# Minibinder substitutions against a DUF3795 domain-containing protein

The target is a DUF3795 domain-containing protein from Bacillota.

Target sequence: MESLGETLFSQNGQFRKVGSRVKPPDTIDVNMLAPCGLNCMLCYRHLGKKPCPGCRARQSEPDDYQRKCVMRACVMERGLFSCADCVDRPCKRVKAFGKRYRDGYGVDLFGDAARVREIGAEALLREQITAHTCDSCGHLINLHDGICSGCGKQHPIGKGRTRV

Starting binder sequence: GKKEMEKELKEFKERRAEFLAMANAKPSYREEALQLRKKAIIELLRKVLGDKGKDLIKQALEAKDIREIVKVMRKAIKRVKEAIAQ

Co-folded model of the target and the binder:
């Protein structure tokens, strides 16, 4: 992530208080595939006012949200890259998280995990970034509410997939 | 000493994170990443535990797949942490 825009906003409090403009990266950092299987490049916290550097970032102290994430802690303790690599998968926690993201945001974490095994995280993350690039201004659309981080346009993504 | 063991464990975890990312980046990287993980855990065991890590070094050398090396890695880290705590 080379440069972040200065402007973005959210109306529901799940997003950063002051926006930033984030464009698709030229190269994929596979460490932006979170321990839970989400694409951190598309997370509302990454696209927010104080951009989260990703759930695997080691250079700053993890914030309270990252510290409280049981999935991140489990993956780190087990020495895995993600829950998809766990021999005990899918556990109850992963099943519940997967259902919540499918029902709430239309994200198929199990399908994504299968895609990583098939083509690798570099290719999967690139596919997702392409699918989350705003056709109006070229900035990234967050996966939760479907709002472009650059221009604020609503896309039929995440919560927005049921909107007109 | 204790500080040196902590340094070695920290550096090992950083290298482990790199090899895990490599293995997940492209399917063609998986075997090389596995071998690099084996070498890293053996190096950690030799530097920190010496003779006290000999059984785990043997287990790492004999590991045939990811499941086996993950078990050895968990045991190795636990034993290194115990040594640091003393």
């Amino acid at each position: 992530m080379e440069s972040l825009g200065e402007t973005l906003f959210s109306q529901n409090g799940q997003f950063r208080k002051v926006g930033s403009r984030v464009k698709p990266p030229d190269t994929i950092d596979v460490n932006m595939l979170a321990p839970c299987g989400l694409n951190c490049m598309l997370c509302y916290r990454h696209l927010g006012k104080k951009p989260c550097p990703g759930c695997r970032a080691r250079q700053s102290e993890p914030d309270d949200y990252q510290r409280k994430c049981v999935m991140r802690a489990c993956v780190m303790e087990r020495g895995l890259f993600s829950c998809a690599d766990c021999v005990d998968r899918p556990c109850k926690r992963v099943k519940a998280f997967g259902k919540r993201y499918r029902d709430g945001y239309g994200v198929d974490l199990f399908g994504d995990a299968a895609r990583v095994r098939e083509i690798g995280a570099e290719a999967l993350l690139r596919e997702q970034i392409t699918a989350h690039t705003c056709d109006s201004c070229g900035h990234l659309i967050n996966l939760h509410d479907g709002i472009c981080s650059g221009c604020g346009k609503q896309h039929p993504i995440g919560k927005g997939r049921t909107r007109v | 000493g204790k500080k040196e063991m902590e340094k070695e464990l920290k550096e090992f975890k950083e290298r482990r994170a790199e090899f895990l990312a490599m293995a997940n980046a492209k399917p063609s990287y998986r075997e090389e990443a596995l071998q690099l993980r084996k070498k890293a855990i053996i190096e950690l065991l030799r530097k920190v535990l010496g003779d006290k890590g000999k059984d785990l070094i043997k287990q790492a050398l004999e590991a045939k797949d990811i499941r086996e090396i993950v078990k050895v890695m968990r045991k190795a880290i636990k034993r290194v942490k115990e040594a640091i705590a003393q």

All structures and binding effects described here are computed, and none has been measured.

## 1. K26N + R67Q

Predicted affinity is much lower than for the starting design, which remains the reference. In that design, binder Lys26 forms a salt bridge with target Glu122, and binder Arg67 lies against target Val87. Both substitutions shorten a side chain and remove a positive charge. The variant cannot be placed reliably on the target, so its contacts cannot show which change matters.

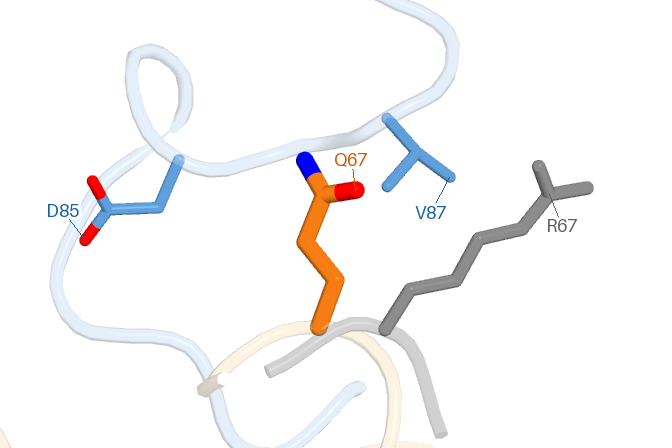
R67Q, superimposed on the earlier pose near target Asp85 and Val87, with the old side chain gray, the new one orange and target residues blue. These views use one predicted model apiece and draw its polar contacts as dashes; only those that persist from model to model count as bonds in the text.

## 2. N24S + M73Q

This variant is a better predicted binder and becomes the reference. In binder helix 1, Ser24 preserves Asn24's packing against target Phe81 and its backbone hydrogen bond with Ala121. In helix 4, Gln73 grazes target Gly79, whereas Met73 had no persistent contact. Binder Arg67 leaves target Val87. These small shifts do not explain the gain.

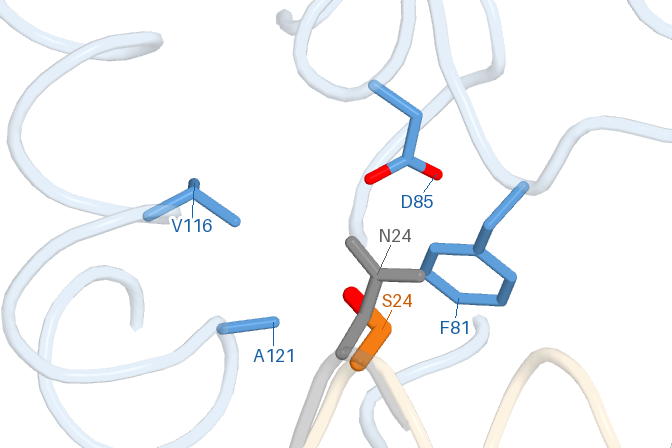
N24S beside target Phe81, Asp85, Val116 and Ala121.

## 3. L36M + R74H

Predicted affinity is essentially unchanged, and neither substitution is kept. Binder position 36 makes no lasting target contact as leucine or methionine. Binder Arg74 rests against target Arg78, bringing like charges together, while His74 only brushes it. Relief of repulsion may offset the lost packing.

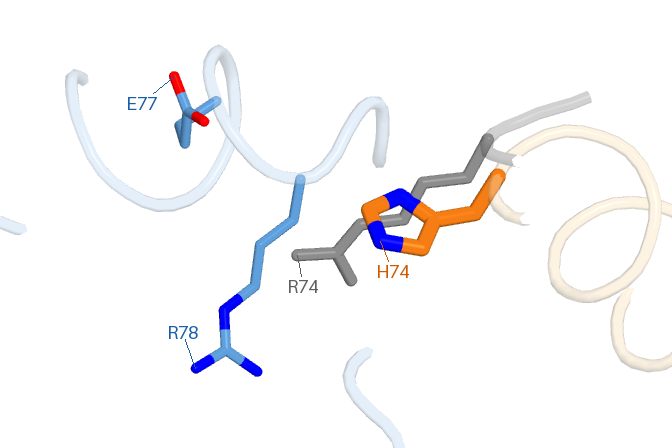
R74H near target Glu77 and Arg78.

## 4. R16M + S24N

The predicted effect is strongly positive, and this variant becomes the reference. The restored binder Asn24 keeps the contacts with target Phe81 and Ala121, and now also packs against Val116 and hydrogen-bonds to Asp85. Binder Met16 touches target Gly79 more lightly than Arg16 did. Nearby, binder Lys13 engages target Glu77 through packing, a salt bridge and a hydrogen bond to its backbone, while binder Arg74 no longer rests on target Arg78.

The starting design had Asn24 without its added contacts, so they seem to depend on the surroundings. Removing Arg16 may let helix 1 settle differently.

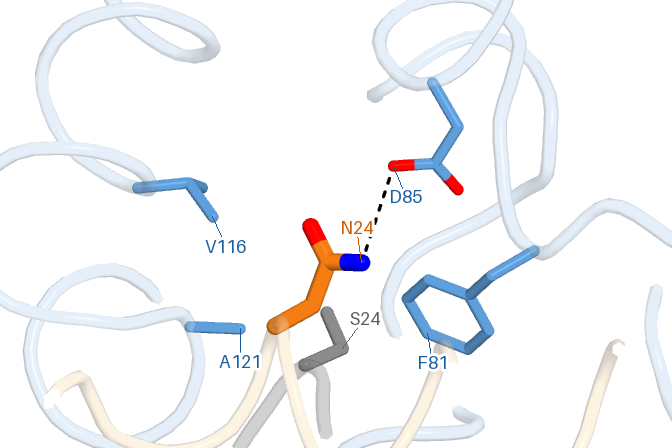
S24N among target Phe81, Asp85, Val116 and Ala121.

## 5. K13R + I41L

Predicted affinity falls sharply, and the reference stands. Binder Arg13 retains lysine's charge but loses its contacts with target Glu77 and Gly79. Further along the helix, binder Leu20, Ala21 and Asn24 lose packing against target Asp85, Phe81 and Val116, respectively. The broader guanidinium group may fit poorly where lysine's amine sat. Position 41 contacts the target in neither form, although I41L could act through the binder's fold.

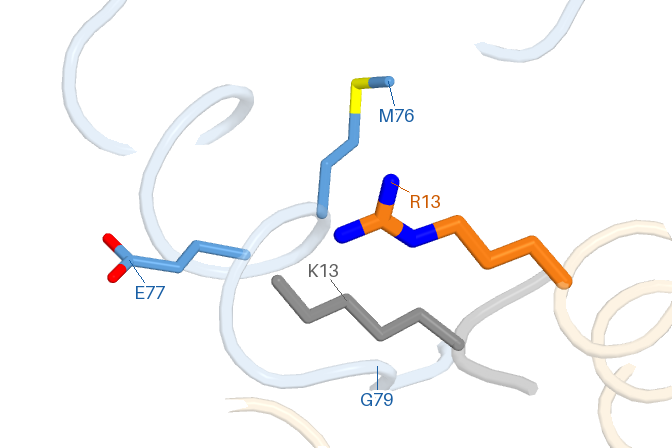
K13R near target Met76, Glu77 and Gly79.

## 6. A21V + A25L

This pair gives a much poorer predicted binder and is dropped. Binder Val21 meets target Phe81 as alanine did. At the end of helix 1, Ala25 touches target Val30 and forms backbone hydrogen bonds with Ala121 and Glu122; Leu25 only packs against Glu122. Binder Asn24 also loses target Asp85 and Val116. Added bulk plausibly prevents the close approach that backbone bonding requires.

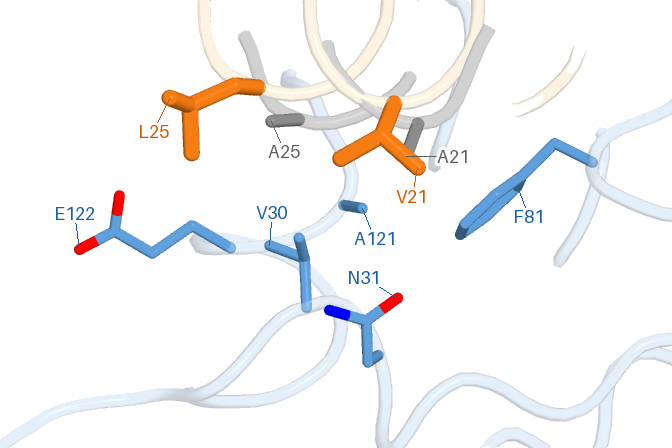
A25L and A21V facing target Val30, Phe81, Ala121 and Glu122.

## 7. E14L + K26N

The predicted effect is neutral, so the reference is retained. Binder Leu14 gives up the salt bridge from Glu14 to target Arg58. In the binder's loop, Asn26 loses lysine's salt bridge to target Glu122 and merely skims Gly120 and Glu122. New packing, including binder Ala25 against target Glu122 and Pro27 against Gly120, may compensate. Neither salt bridge appears essential, which casts suspicion on R67Q in variant 1, although the background differs.

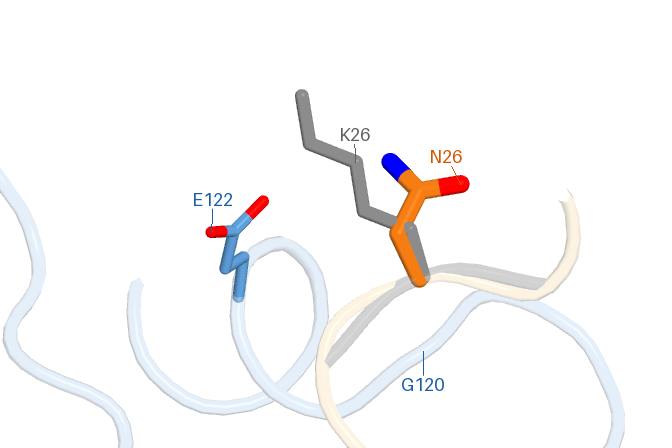
K26N beside target Gly120 and Glu122.

## 8. A21I + N24Q

Predicted affinity is far lower, and both substitutions are discarded. Binder Ile21 reaches target Val30 in addition to Phe81. Gln24 keeps the Phe81 and Ala121 contacts but loses Asn24's hydrogen bond to Asp85 and its packing against Val116. Binder Lys13 also releases target Glu77. The longer amide may be misaligned, or isoleucine may displace the helix.

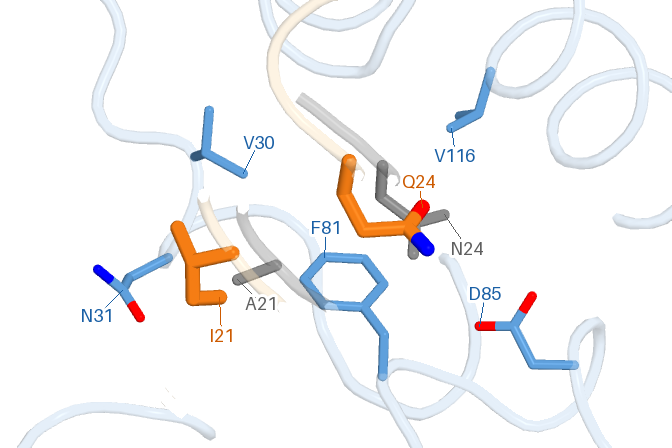
N24Q and A21I near target Val30, Phe81, Asp85 and Val116.

## 9. L20V + R67F

The predicted effect is strongly negative, leaving the reference in place. Binder Leu20 spans target Leu80 and Asp85, whereas the shorter Val20 contacts Phe81 instead. Binder Phe67 packs against target Val87 and Arg89, but its ring cannot replace arginine's hydrogen bond to the Val87 backbone. Binder Lys13 loses its packing and its hydrogen bond to the target Glu77 backbone. Either substitution could be responsible.

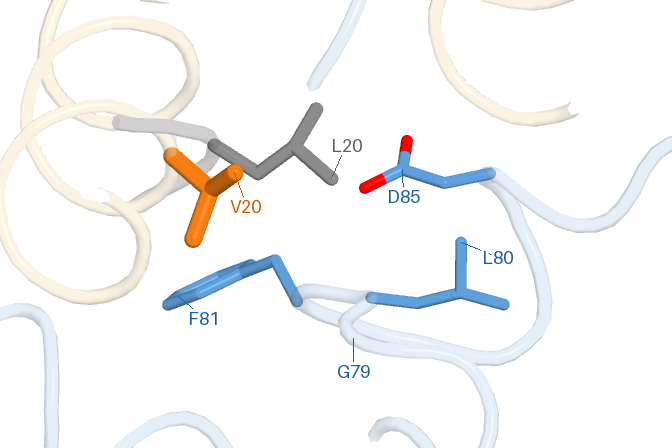
L20V beside target Gly79, Leu80, Phe81 and Asp85.

## 10. A21Y + A25Q

The variant is a far poorer predicted binder and is not retained. Binder Tyr21 extends alanine's contact with target Phe81 to Val30 and Asn31. Gln25 keeps Val30 and the backbone bond with Ala121 but loses the one with Glu122, and binder Lys26 stops packing there. As in variant 6, enlarging both alanines appears to disturb the backbone pairing, despite the wider contact here.

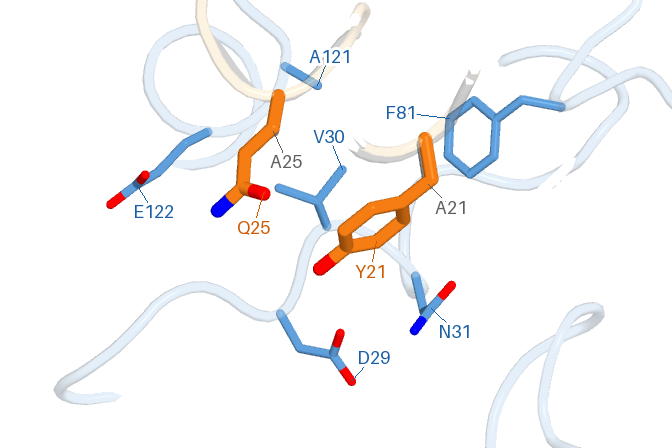
A25Q and A21Y near target Val30, Asn31, Phe81, Ala121 and Glu122.

## 11. A17G + L20N

Predicted affinity is lower, and the reference holds. Binder Ala17 lightly touches target Gly79, Leu80 and Phe81; Gly17 grazes only Gly79. Binder Asn20 hydrogen-bonds to the Gly79 backbone and packs against Leu80 and Phe81, but lacks leucine's contact with Asp85. Binder Asn24 loses target Val116. The new bond may not repay the cost of placing a polar group on a hydrophobic patch, and glycine may destabilize the helix.

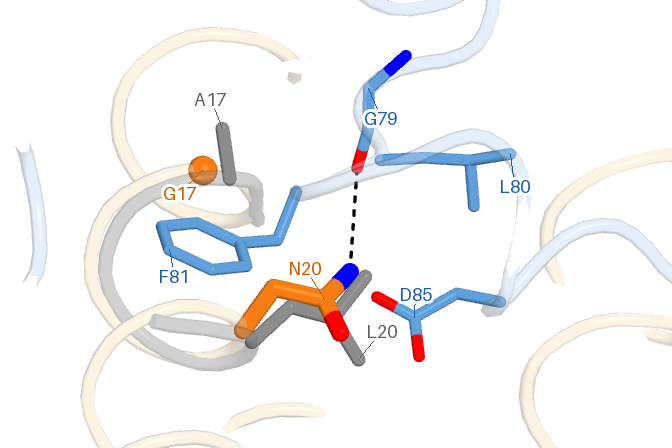
L20N and A17G along target Gly79, Leu80, Phe81 and Asp85.

## 12. L20F + R30V

Predicted affinity stays about level, and the pair is not adopted. Binder Phe20 keeps leucine's contacts with target Leu80 and Asp85 and adds Phe81, consistent with room for a large hydrophobic side chain. In helix 2, Val30 loses Arg30's packing against target Arg117 and its hydrogen bonds to the Val116 and Arg117 backbone. A gain may cancel a loss, or both effects may be small.

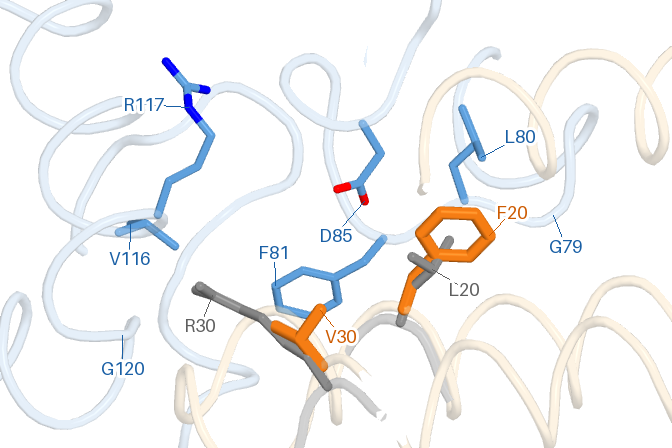
L20F and R30V with target Leu80, Phe81, Asp85, Val116 and Arg117.

## 13. K13Y + K26R

A large drop in predicted affinity leaves the reference unchanged. Binder Arg26 maintains the salt bridge with target Glu122, though not lysine's packing. Binder Tyr13 loses the contacts with target Glu77 and Gly79, and binder positions 20, 21 and 24 shed the same packing as in variant 5. That repetition, together with the tolerance of Asn26 in variant 7, suggests that replacing Lys13 is the main cause.

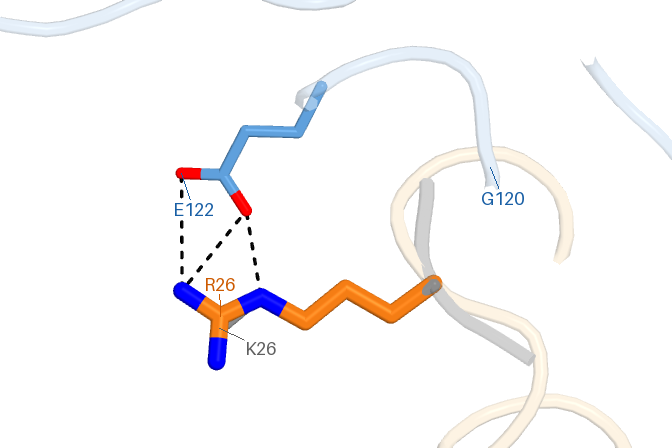
K26R beside target Gly120 and Glu122.

## 14. M16V + A25R

The predicted effect is negative and large, so neither substitution is carried forward. Binder Val16, like methionine, only skims target Gly79. Binder Arg25 packs against target Val30 and Glu122 but loses alanine's backbone bonds with Ala121 and Glu122. Binder Lys13 also loses its packing and its hydrogen bond to the target Glu77 backbone. Crowding at position 25 is again plausible, although valine's low helix propensity may contribute.

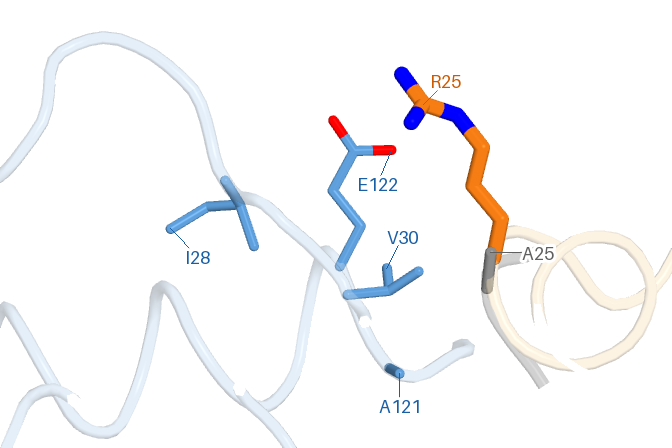
A25R near target Ile28, Val30, Ala121 and Glu122.

## 15. K71H + K81F

This variant is a comparable predicted binder, and the reference is kept. In binder helix 4, His71 packs against target Val87 just as lysine did. Replacing binder Lys81 with phenylalanine removes a salt bridge to target Glu77 and adds no contact. That bridge seems dispensable, perhaps because water competes for exposed charges.

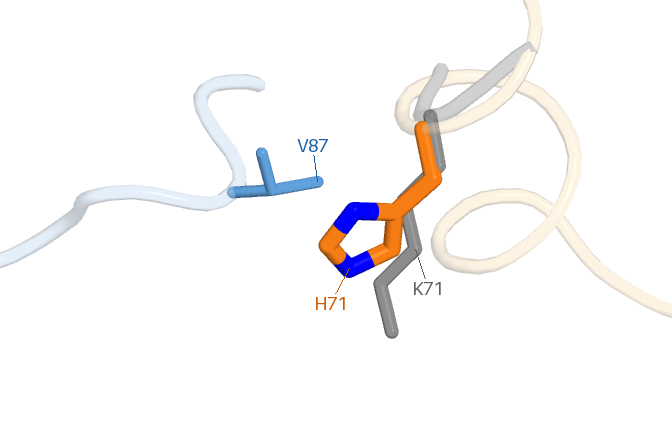
K71H against target Val87.

## 16. M16Q + R74H

Predicted affinity hardly moves, and the substitutions are not kept. Binder Gln16 grazes target Gly79 as methionine does, suggesting that this position need not be hydrophobic. In the current reference, binder Arg74 forms a salt bridge with target Asp88, while His74 has no stable contact. As in variant 3, the arginine appears replaceable.

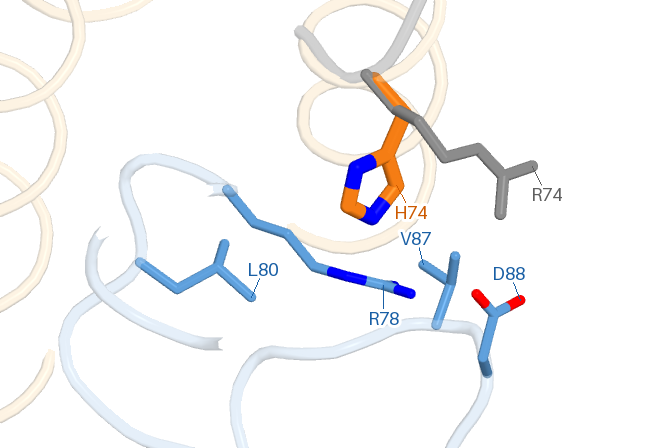
R74H near target Arg78, Leu80, Val87 and Asp88.

## Final design and target preferences

The best design is variant 4, whose predicted affinity is much higher than that of the starting design. Its net substitutions are R16M + M73Q, since position 24 returns to asparagine. In its confidently modelled interface, binder Gln73 hydrogen-bonds to the backbone of target Arg78 and Gly79.

Final binder sequence: GKKEMEKELKEFKERMAEFLAMANAKPSYREEALQLRKKAIIELLRKVLGDKGKDLIKQALEAKDIREIVKVQRKAIKRVKEAIAQ

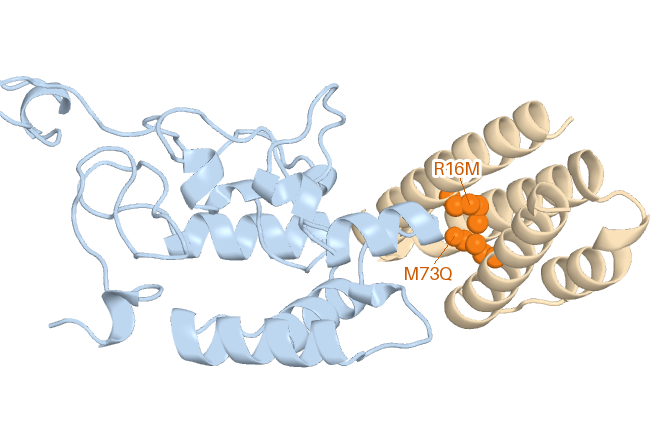
The final complex, with the target pale blue, the binder pale orange and side chains that differ from the start as orange spheres.

Because substitutions were always paired, preferences at single positions are inferences. The predictions favor a binder whose helix 1 lies close along the target's Glu77 to Asp85 stretch. Binder position 13 calls for lysine to engage target Glu77, and position 20 for a sizeable hydrophobe, leucine or possibly phenylalanine, against Leu80. Alanine at binder positions 21 and 25 appears to allow close contact with target Phe81 and backbone pairing with Ala121 and Glu122. Binder Asn24 suits target Asp85 and Val116, while methionine or glutamine serves at position 16. On helix 4, the favored residues are Arg67 toward target Val87 and Gln73 toward the Arg78 and Gly79 backbone.

The salt bridges from binder positions 14, 26, 74 and 81 appear individually optional. The predictions disfavor replacing Lys13 or Arg67, enlarging positions 21 and 25, lengthening Asn24, and putting a smaller or polar residue at position 20, even where the new side chain gains contacts.